# Editing a minibinder against a bacterial AAA lid domain protein

The target is a bacterial ChlI/MoxR AAA lid domain-containing protein.

Target sequence: MEYITSIVRLTRTWSDLLVGGGIRADISLFLASKARALMEGREFVTPDDVKAMTPPVLRHRIILKPEAEIEGATPDQILQNVLAQVKVPR

Starting binder: SEESIIKVALIIADAEMAFKLKNADPDDIDEIAKELAEEVMKKLKRKGGDPGFTKEEIEKIVRALIEDLR

Here is the predicted structure of the unmutated complex.
């Protein structure tokens, strides 16, 4: 799952984040995405599954830099910006 | 509904649940899937609302996840 790894890795280097997604974030996002696919009757994960699960899984696993919080940034906004920058696989 | 799917998926992706899924003994998958599905249903009741899935449906999902992680 290179897409999931790319998202989590980018959170680790994102300029507005003090703490990005850890090692368990990869596993959590994969499991949540796979569970979503299975509940929708699919045996495969799509990029839409990953995008849908990124905010709920990661919003509590990242920490914003104080200056970003003062400027009004939120975890969900940062995660949307991260998703917009990671190339969606075919 | 999408909200029900997200709620169930987040419970399954929880750190404790993920550990149990990864360490499931392949010889005991059926029994483990039943136990974990019951745990998921219990956690859904604690959060309130309708889970949107039966225990049996969740058992199938948990079994598939265990097999995929092996």
């Amino acid at each position: 799952m290179e897409y999931i790894t790319s998202i989590v890795r980018l959170t680790r280097t994102w300029s507005d984040l003090l703490v990005g997604g850890g090692i368990r974030a990869d596993i959590s996002l994969f499991l949540a995405s796979k569970a979503r696919a299975l509940m929708e009757g699919r045996e495969f994960v799509t990029p839409d599954d990953v995008k849908a699960m990124t905010p709920p899984v990661l919003r509590h696993r990242i920490i914003l830099k104080p200056e970003a919080e003062i400027e009004g940034a939120t975890p969900d906004q940062i995660l949307q910006n991260v998703l917009a920058q990671v190339k969606v696989p075919r | 509904s999408e909200e029900s799917i997200i709620k169930v998926a987040l419970i399954i992706a929880d750190a404790e649940m993920a550990f149990k899924l990864k360490n499931a003994d392949p010889d005991d998958i059926d029994e483990i899937a039943k136990e974990l599905a019951e745990e998921v249903m219990k956690k859904l009741k604690r959060k309130g609302g309708d889970p949107g899935f039966t225990k049996e449906e969740i058992e199938k999902i948990v079994r598939a996840l265990i097999e995929d992680l092996r």

All structures and binding outcomes here are computed predictions, not laboratory measurements.

## 1. If the binder carries I6A, does predicted binding get stronger?

Ile6, on the binder's first helix, rests against target Met53 and Pro56.

Result: No, predicted binding weakens. The variant has no reliable pose, but shortening the side chain plausibly sacrifices hydrophobic contact.

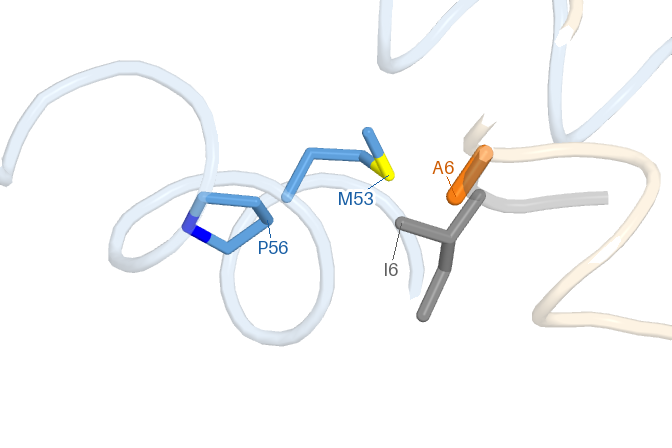
I6A overlaid on the earlier pose, with the old side chain gray, the new one orange, and target Met53 and Pro56 blue. Throughout, dashed lines are the polar contacts of just the one model drawn; the text goes by what most predictions agree on, which may be fewer bonds.

## 2. Good or bad for predicted binding: I12Y + L65Y?

Binder Ile12, on the first helix, touches target Ala35. Binder Leu65, on the third, meets target Lys34 and Leu38.

Result: Bad. No convincing complex emerges. The tyrosines may be too bulky, though neither can be blamed individually.

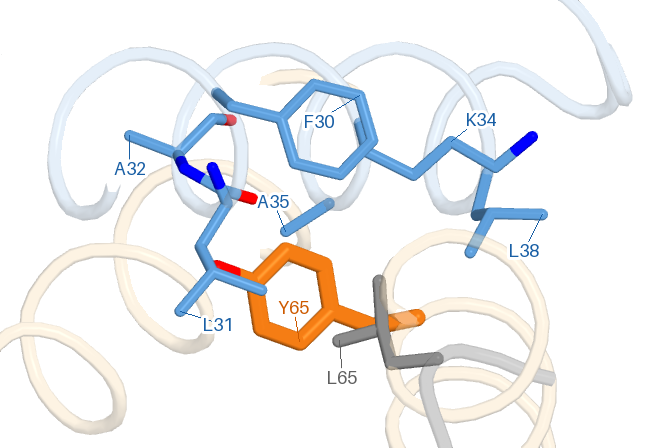
L65Y overlaid on the earlier pose, near target Leu31, Lys34 and Leu38.

## 3. Is the I5T variant worth pursuing?

Ile5, on the binder's first helix, lies against target Arg36 and Met39.

Result: Yes, it is predicted to bind better and becomes the running best. Thr5 keeps both partners, so the contacts alone do not explain the gain. A smaller, more polar residue may sit more comfortably beside the charged arginine.

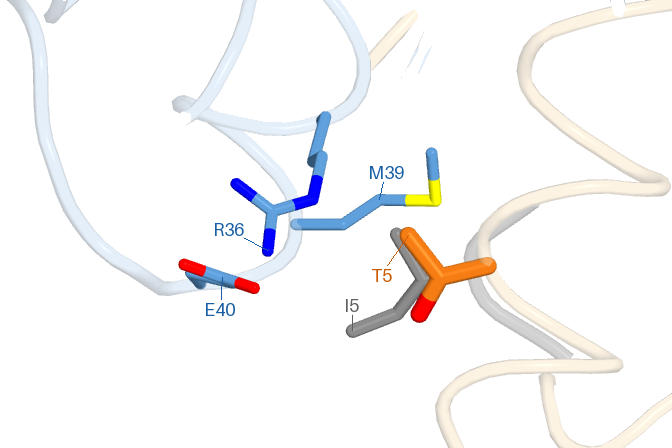
I5T beside target Arg36, Met39 and Glu40.

## 4. Would M17E strengthen predicted binding?

Binder Met17, on the first helix, has no lasting contact with the target.

Result: No, modelled binding weakens instead. The pose becomes uncertain, and no lost contact at this position explains why.

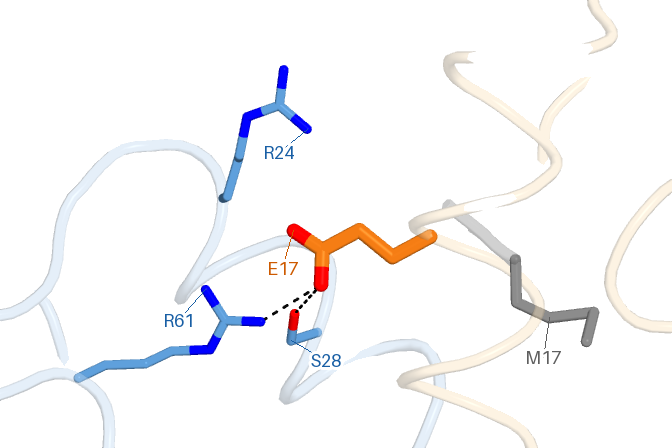
M17E with target Arg24, Ser28 and Arg61.

## 5. Is V8T good or bad for predicted binding?

Val8, on the binder's first helix, leans on target Met39.

Result: Bad. The binder cannot be placed reliably. Threonine is about valine's size but trades a methyl for a hydroxyl, which suggests that the methionine prefers a nonpolar neighbor.

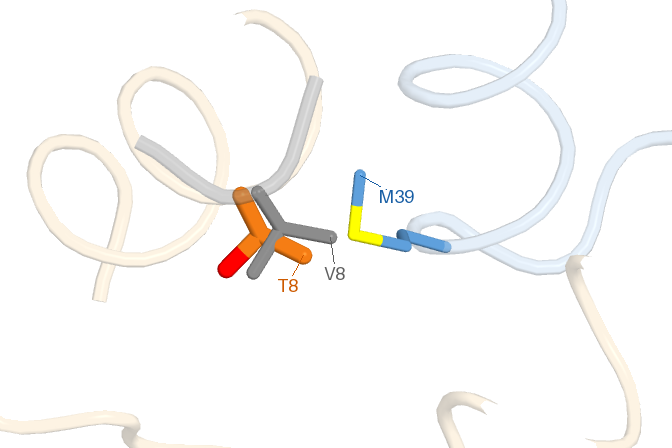
V8T beside target Met39.

## 6. Is the L65V variant worth pursuing?

This edit shortens binder Leu65, which touches target Lys34 and Leu38.

Result: No, it is predicted to bind far worse, with no dependable pose. Valine probably falls short of these partners, and its branching near the backbone suits helices less well.

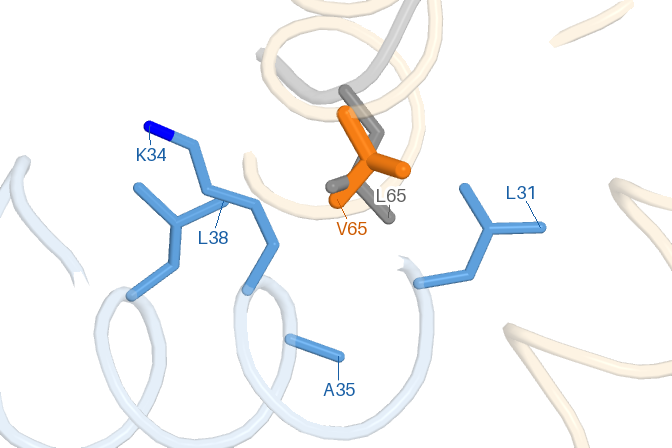
L65V among target Leu31, Lys34, Ala35 and Leu38.

## 7. If the binder carries L65R, does predicted binding improve?

The same leucine, against target Lys34 and Leu38, becomes long and positively charged.

Result: No, computed binding falls sharply. The placement is uncertain, but arginine would likely bring charge into a hydrophobic contact, next to an already positive lysine.

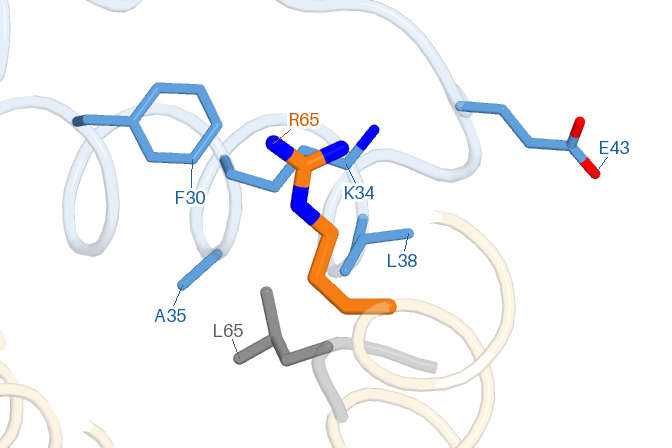
L65R overlaid on the earlier pose, near target Lys34, Leu38 and Glu43.

## 8. Good or bad for predicted binding: A13Q?

Binder Ala13, on the first helix, nestles against target Ser28 and Ala32 and makes a backbone hydrogen bond to that serine.

Result: Very bad. No trustworthy pose remains, probably because glutamine needs more room than this close approach allows.

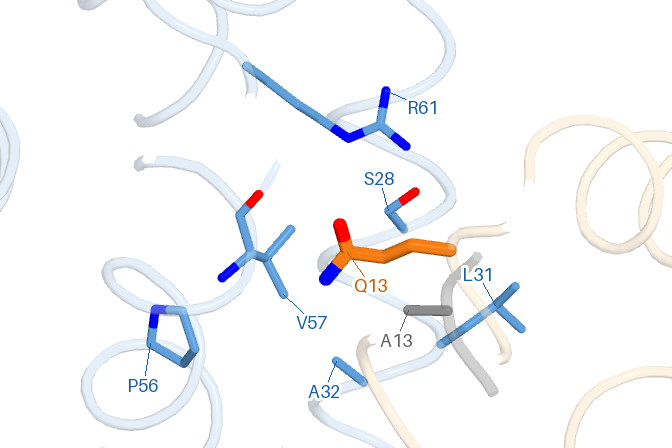
A13Q among target Ser28, Leu31, Ala32 and Val57.

## 9. Is the I6A + E16V variant worth pursuing?

In the running best, binder Ile6 touches target Pro56. Binder Glu16, further along the first helix, has no consistent partner.

Result: Yes, it is predicted to bind far better, and both edits join the running best. Ala6 meets target Met53, and Val16 meets target Leu31. Binder Ala9, Ala13 and Met17 gain contacts with target Arg36, Leu31 and Arg24, respectively. Binder Glu2 moves away from the like-charged target Glu40, while binder Thr5 loses target Arg36 and binder Ala9 loses target Ala32.

The helix appears to settle differently. Since I6A alone hurt the starting design, valine's new hydrophobic contact is a tempting explanation. However, E16V is not tested alone, and the edits may work together.

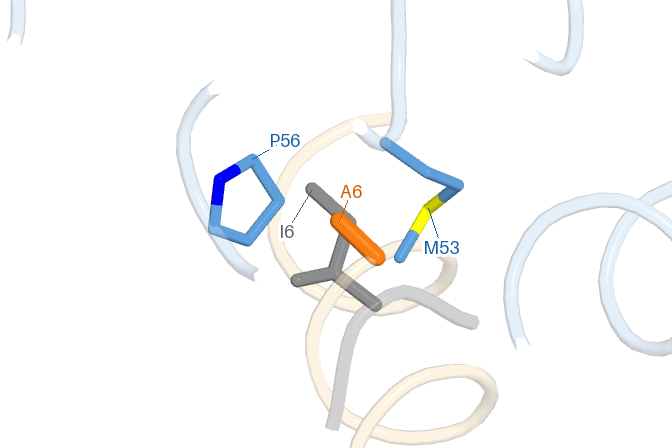
I6A beside target Met53 and Pro56.

## 10. Would G49I strengthen predicted binding?

Gly49 sits in a binder loop and makes no regular contact with the target.

Result: Yes, predicted binding strengthens, and this variant becomes the running best. Ile49 has no steady partner either. Elsewhere, binder Asp68 gains target Phe30, binder Thr5 loosens from target Met39, and binder Glu2 again approaches target Glu40. These shifts do not clearly explain the gain, which may be indirect.

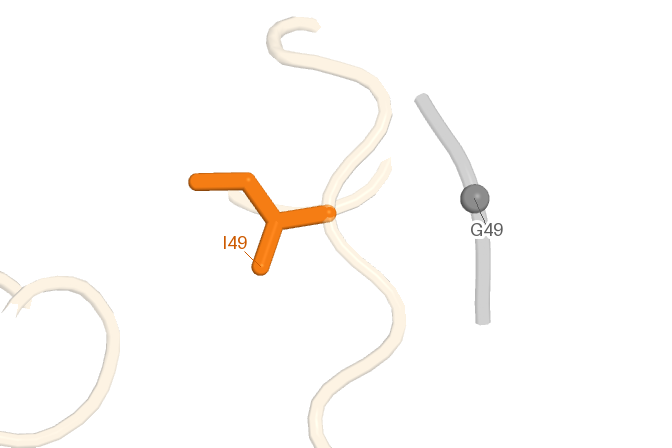
G49I with the old binder overlaid on the new pose and no target residue near enough to draw.

## 11. Good or bad for predicted binding: L10Y + D68Q?

Binder Leu10, on the first helix, contacts target Pro56 and Val57. Binder Asp68, on the third, touches target Phe30 and forms a salt bridge with target Lys34.

Result: Bad. Both new residues keep their neighbors, but the salt bridge disappears. Binder Val16 also loses target Leu31, and binder Glu2 leaves target Glu40. Tyrosine's bulk may nudge the helix, though this variant cannot separate the two edits.

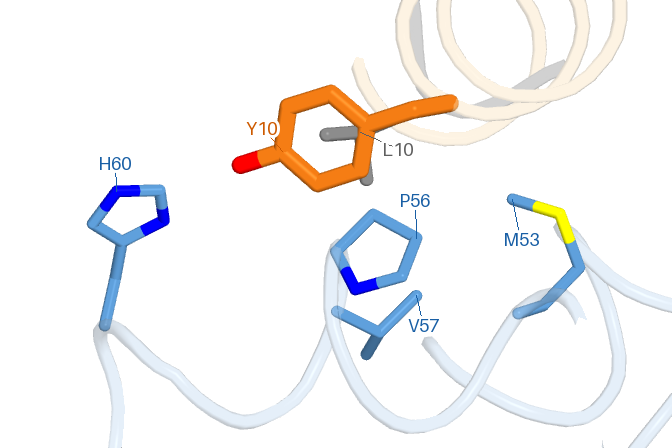
L10Y among target Met53, Pro56, Val57 and His60.

## 12. Is the D68A variant worth pursuing?

This edit trims binder Asp68, removing the charge that pairs with target Lys34 beside target Phe30.

Result: Not for binding, which is predicted to stay about the same, so the running best keeps Asp68. Ala68 still touches Phe30. The salt bridge seems to add little, as is common where water competes for charged groups.

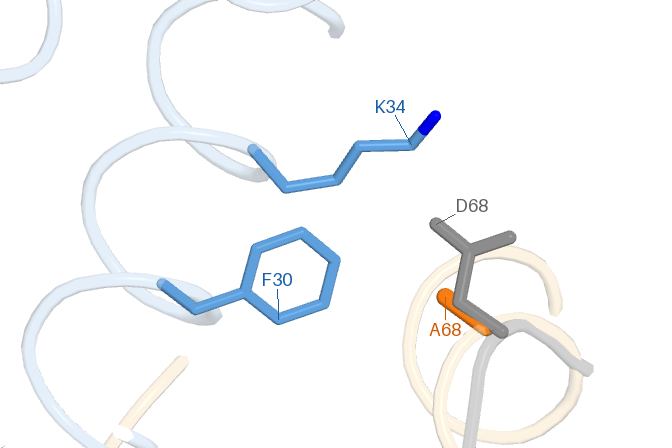
D68A beside target Phe30 and Lys34.

## 13. If the binder carries I12S, does predicted binding get stronger?

Binder Ile12 rests on target Ala35.

Result: No, modelled binding becomes much weaker. Ser12 makes no lasting contact. Binder Thr5 regains target Met39 and binder Glu2 leaves target Glu40, but neither shift compensates. Covering the small alanine probably takes a substantial nonpolar side chain.

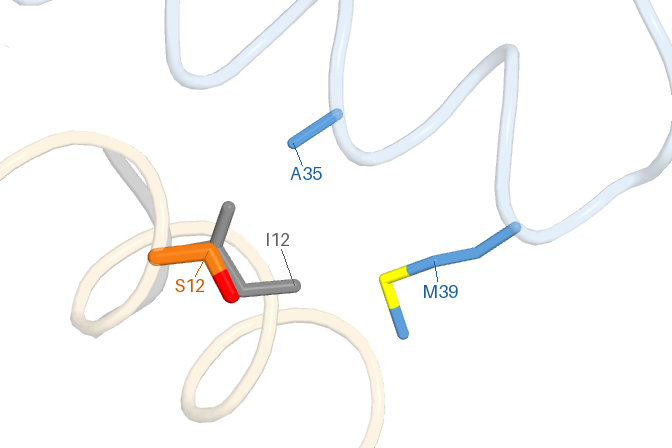
I12S with target Ala35 and Met39.

## 14. Is A9W good or bad for predicted binding?

Binder Ala9, on the first helix, is tucked among target Ala35, Arg36 and Met53.

Result: Very bad. The binder finds no reliable placement. Tryptophan likely overfills a space suited to a methyl group.

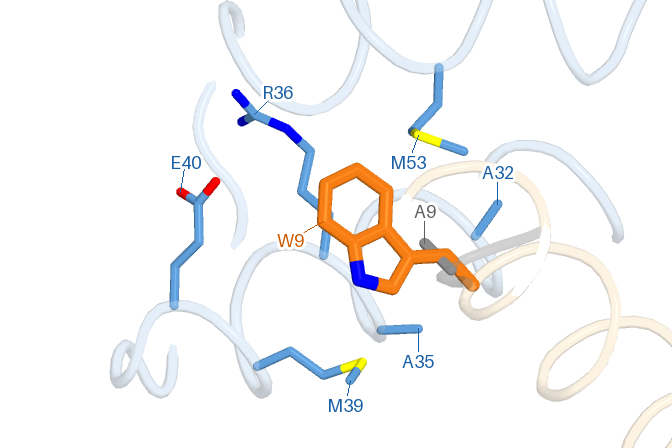
A9W among target Ala32, Ala35, Arg36 and Met53.

## 15. Is the E39L variant worth pursuing?

Glu39, on the binder's second helix, has no stable target partner.

Result: Not for binding, which is essentially unchanged in the prediction, so the running best stands. Leu39 does not engage the target either, which probably explains the indifference.

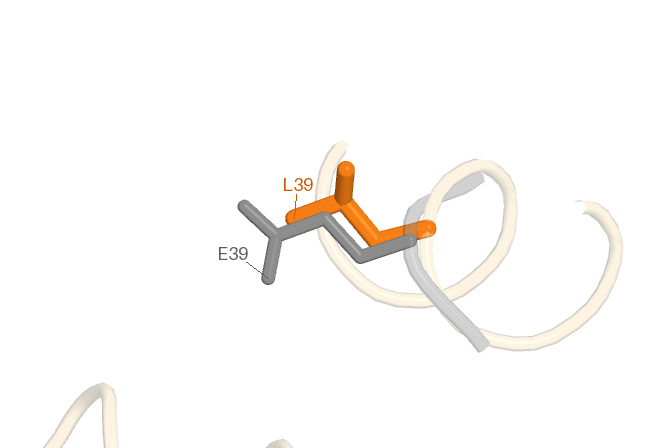
E39L, with no target residue near enough to draw.

## 16. Would L65I strengthen predicted binding?

In the running best, binder Leu65 lies against target Leu31 and Lys34.

Result: No, computed binding weakens. Ile65 touches target Ala35 and Leu38 instead. Binder Met17 trades target Leu31 for Ser28, binder Asp68 loses target Phe30, and binder Glu2 leaves target Glu40. Isoleucine matches leucine in size but branches differently, so shape appears to matter here, consistent with the valine and arginine results.

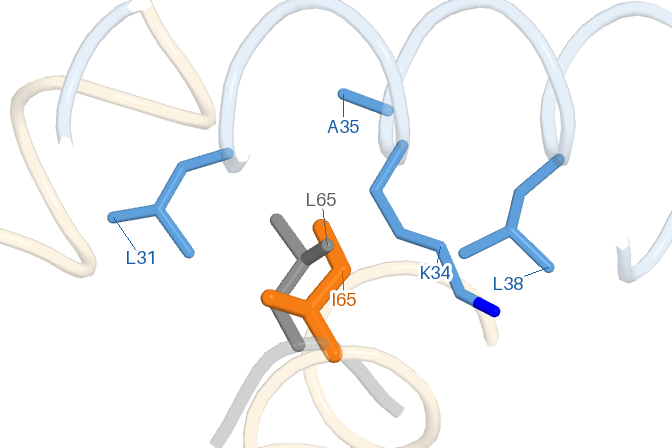
L65I among target Leu31, Lys34, Ala35 and Leu38.

## 17. Good or bad for predicted binding: T5W + I12F?

Binder Thr5 only grazes target Arg36 and Met39, while binder Ile12 covers target Ala35.

Result: Bad. Both rings settle on target Met39, and binder positions 9 and 12 lose target Ala35. Binder Leu10 gains target Met53, binder Met17 loses target Leu31, and binder Glu2 leaves target Glu40. The added bulk may displace the helix, but either edit could be responsible.

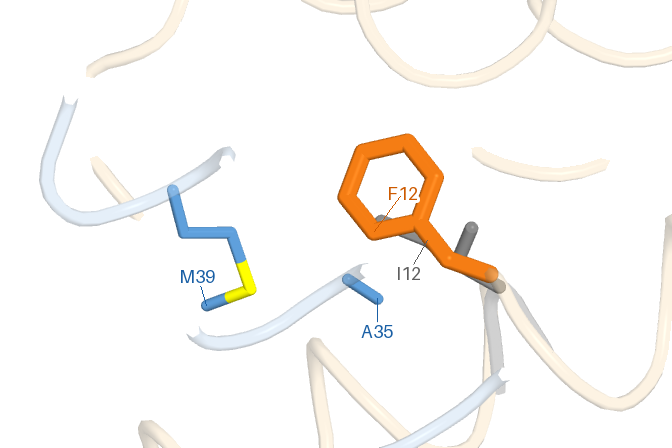
I12F with target Ala35 and Met39.

## What this target wants from a binder

The overall best design carries I5T + I6A + E16V + G49I. It has a confidently modelled interface and is predicted to bind far better than the start.

Final binder: SEESTAKVALIIADAVMAFKLKNADPDDIDEIAKELAEEVMKKLKRKGIDPGFTKEEIEKIVRALIEDLR

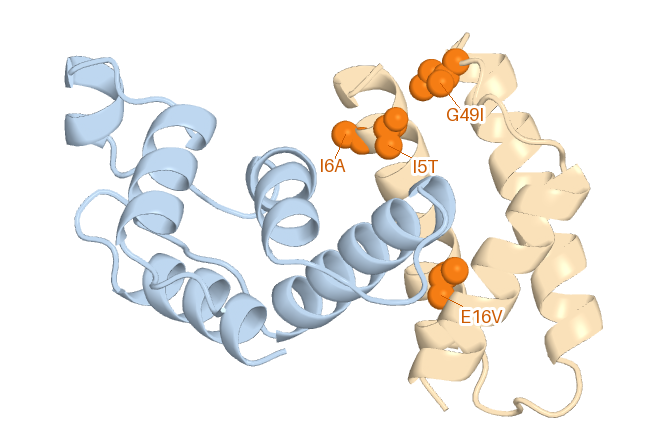
The final complex, with the target pale blue, the binder pale orange and the side chains changed from the start as orange spheres.

The predictions favor a closely fitted, mostly hydrophobic face built from the binder's first and third helices. Where the binder approaches target Ala32 and Ala35, they favor small residues, Ala13 and Ala9. Around these, they favor medium nonpolar side chains: binder Val8 against target Met39, binder Ile12 over target Ala35, and binder Leu65 against target Leu31 and Lys34. Binder Leu10, Phe53, Ile61 and Leu69 extend this face, although none is tested alone.

The predictions also favor threonine over isoleucine at binder position 5, Ala6 together with Val16, methionine over glutamate at 17, and, for unclear reasons, Ile49 in the loop. The salt bridge from binder Asp68 looks dispensable.

They disfavor large side chains at binder positions 9 and 13, polar ones at 8 and 12, and the paired aromatic edits involving position 12. Every replacement tried for Leu65 lowers predicted binding, even isoleucine.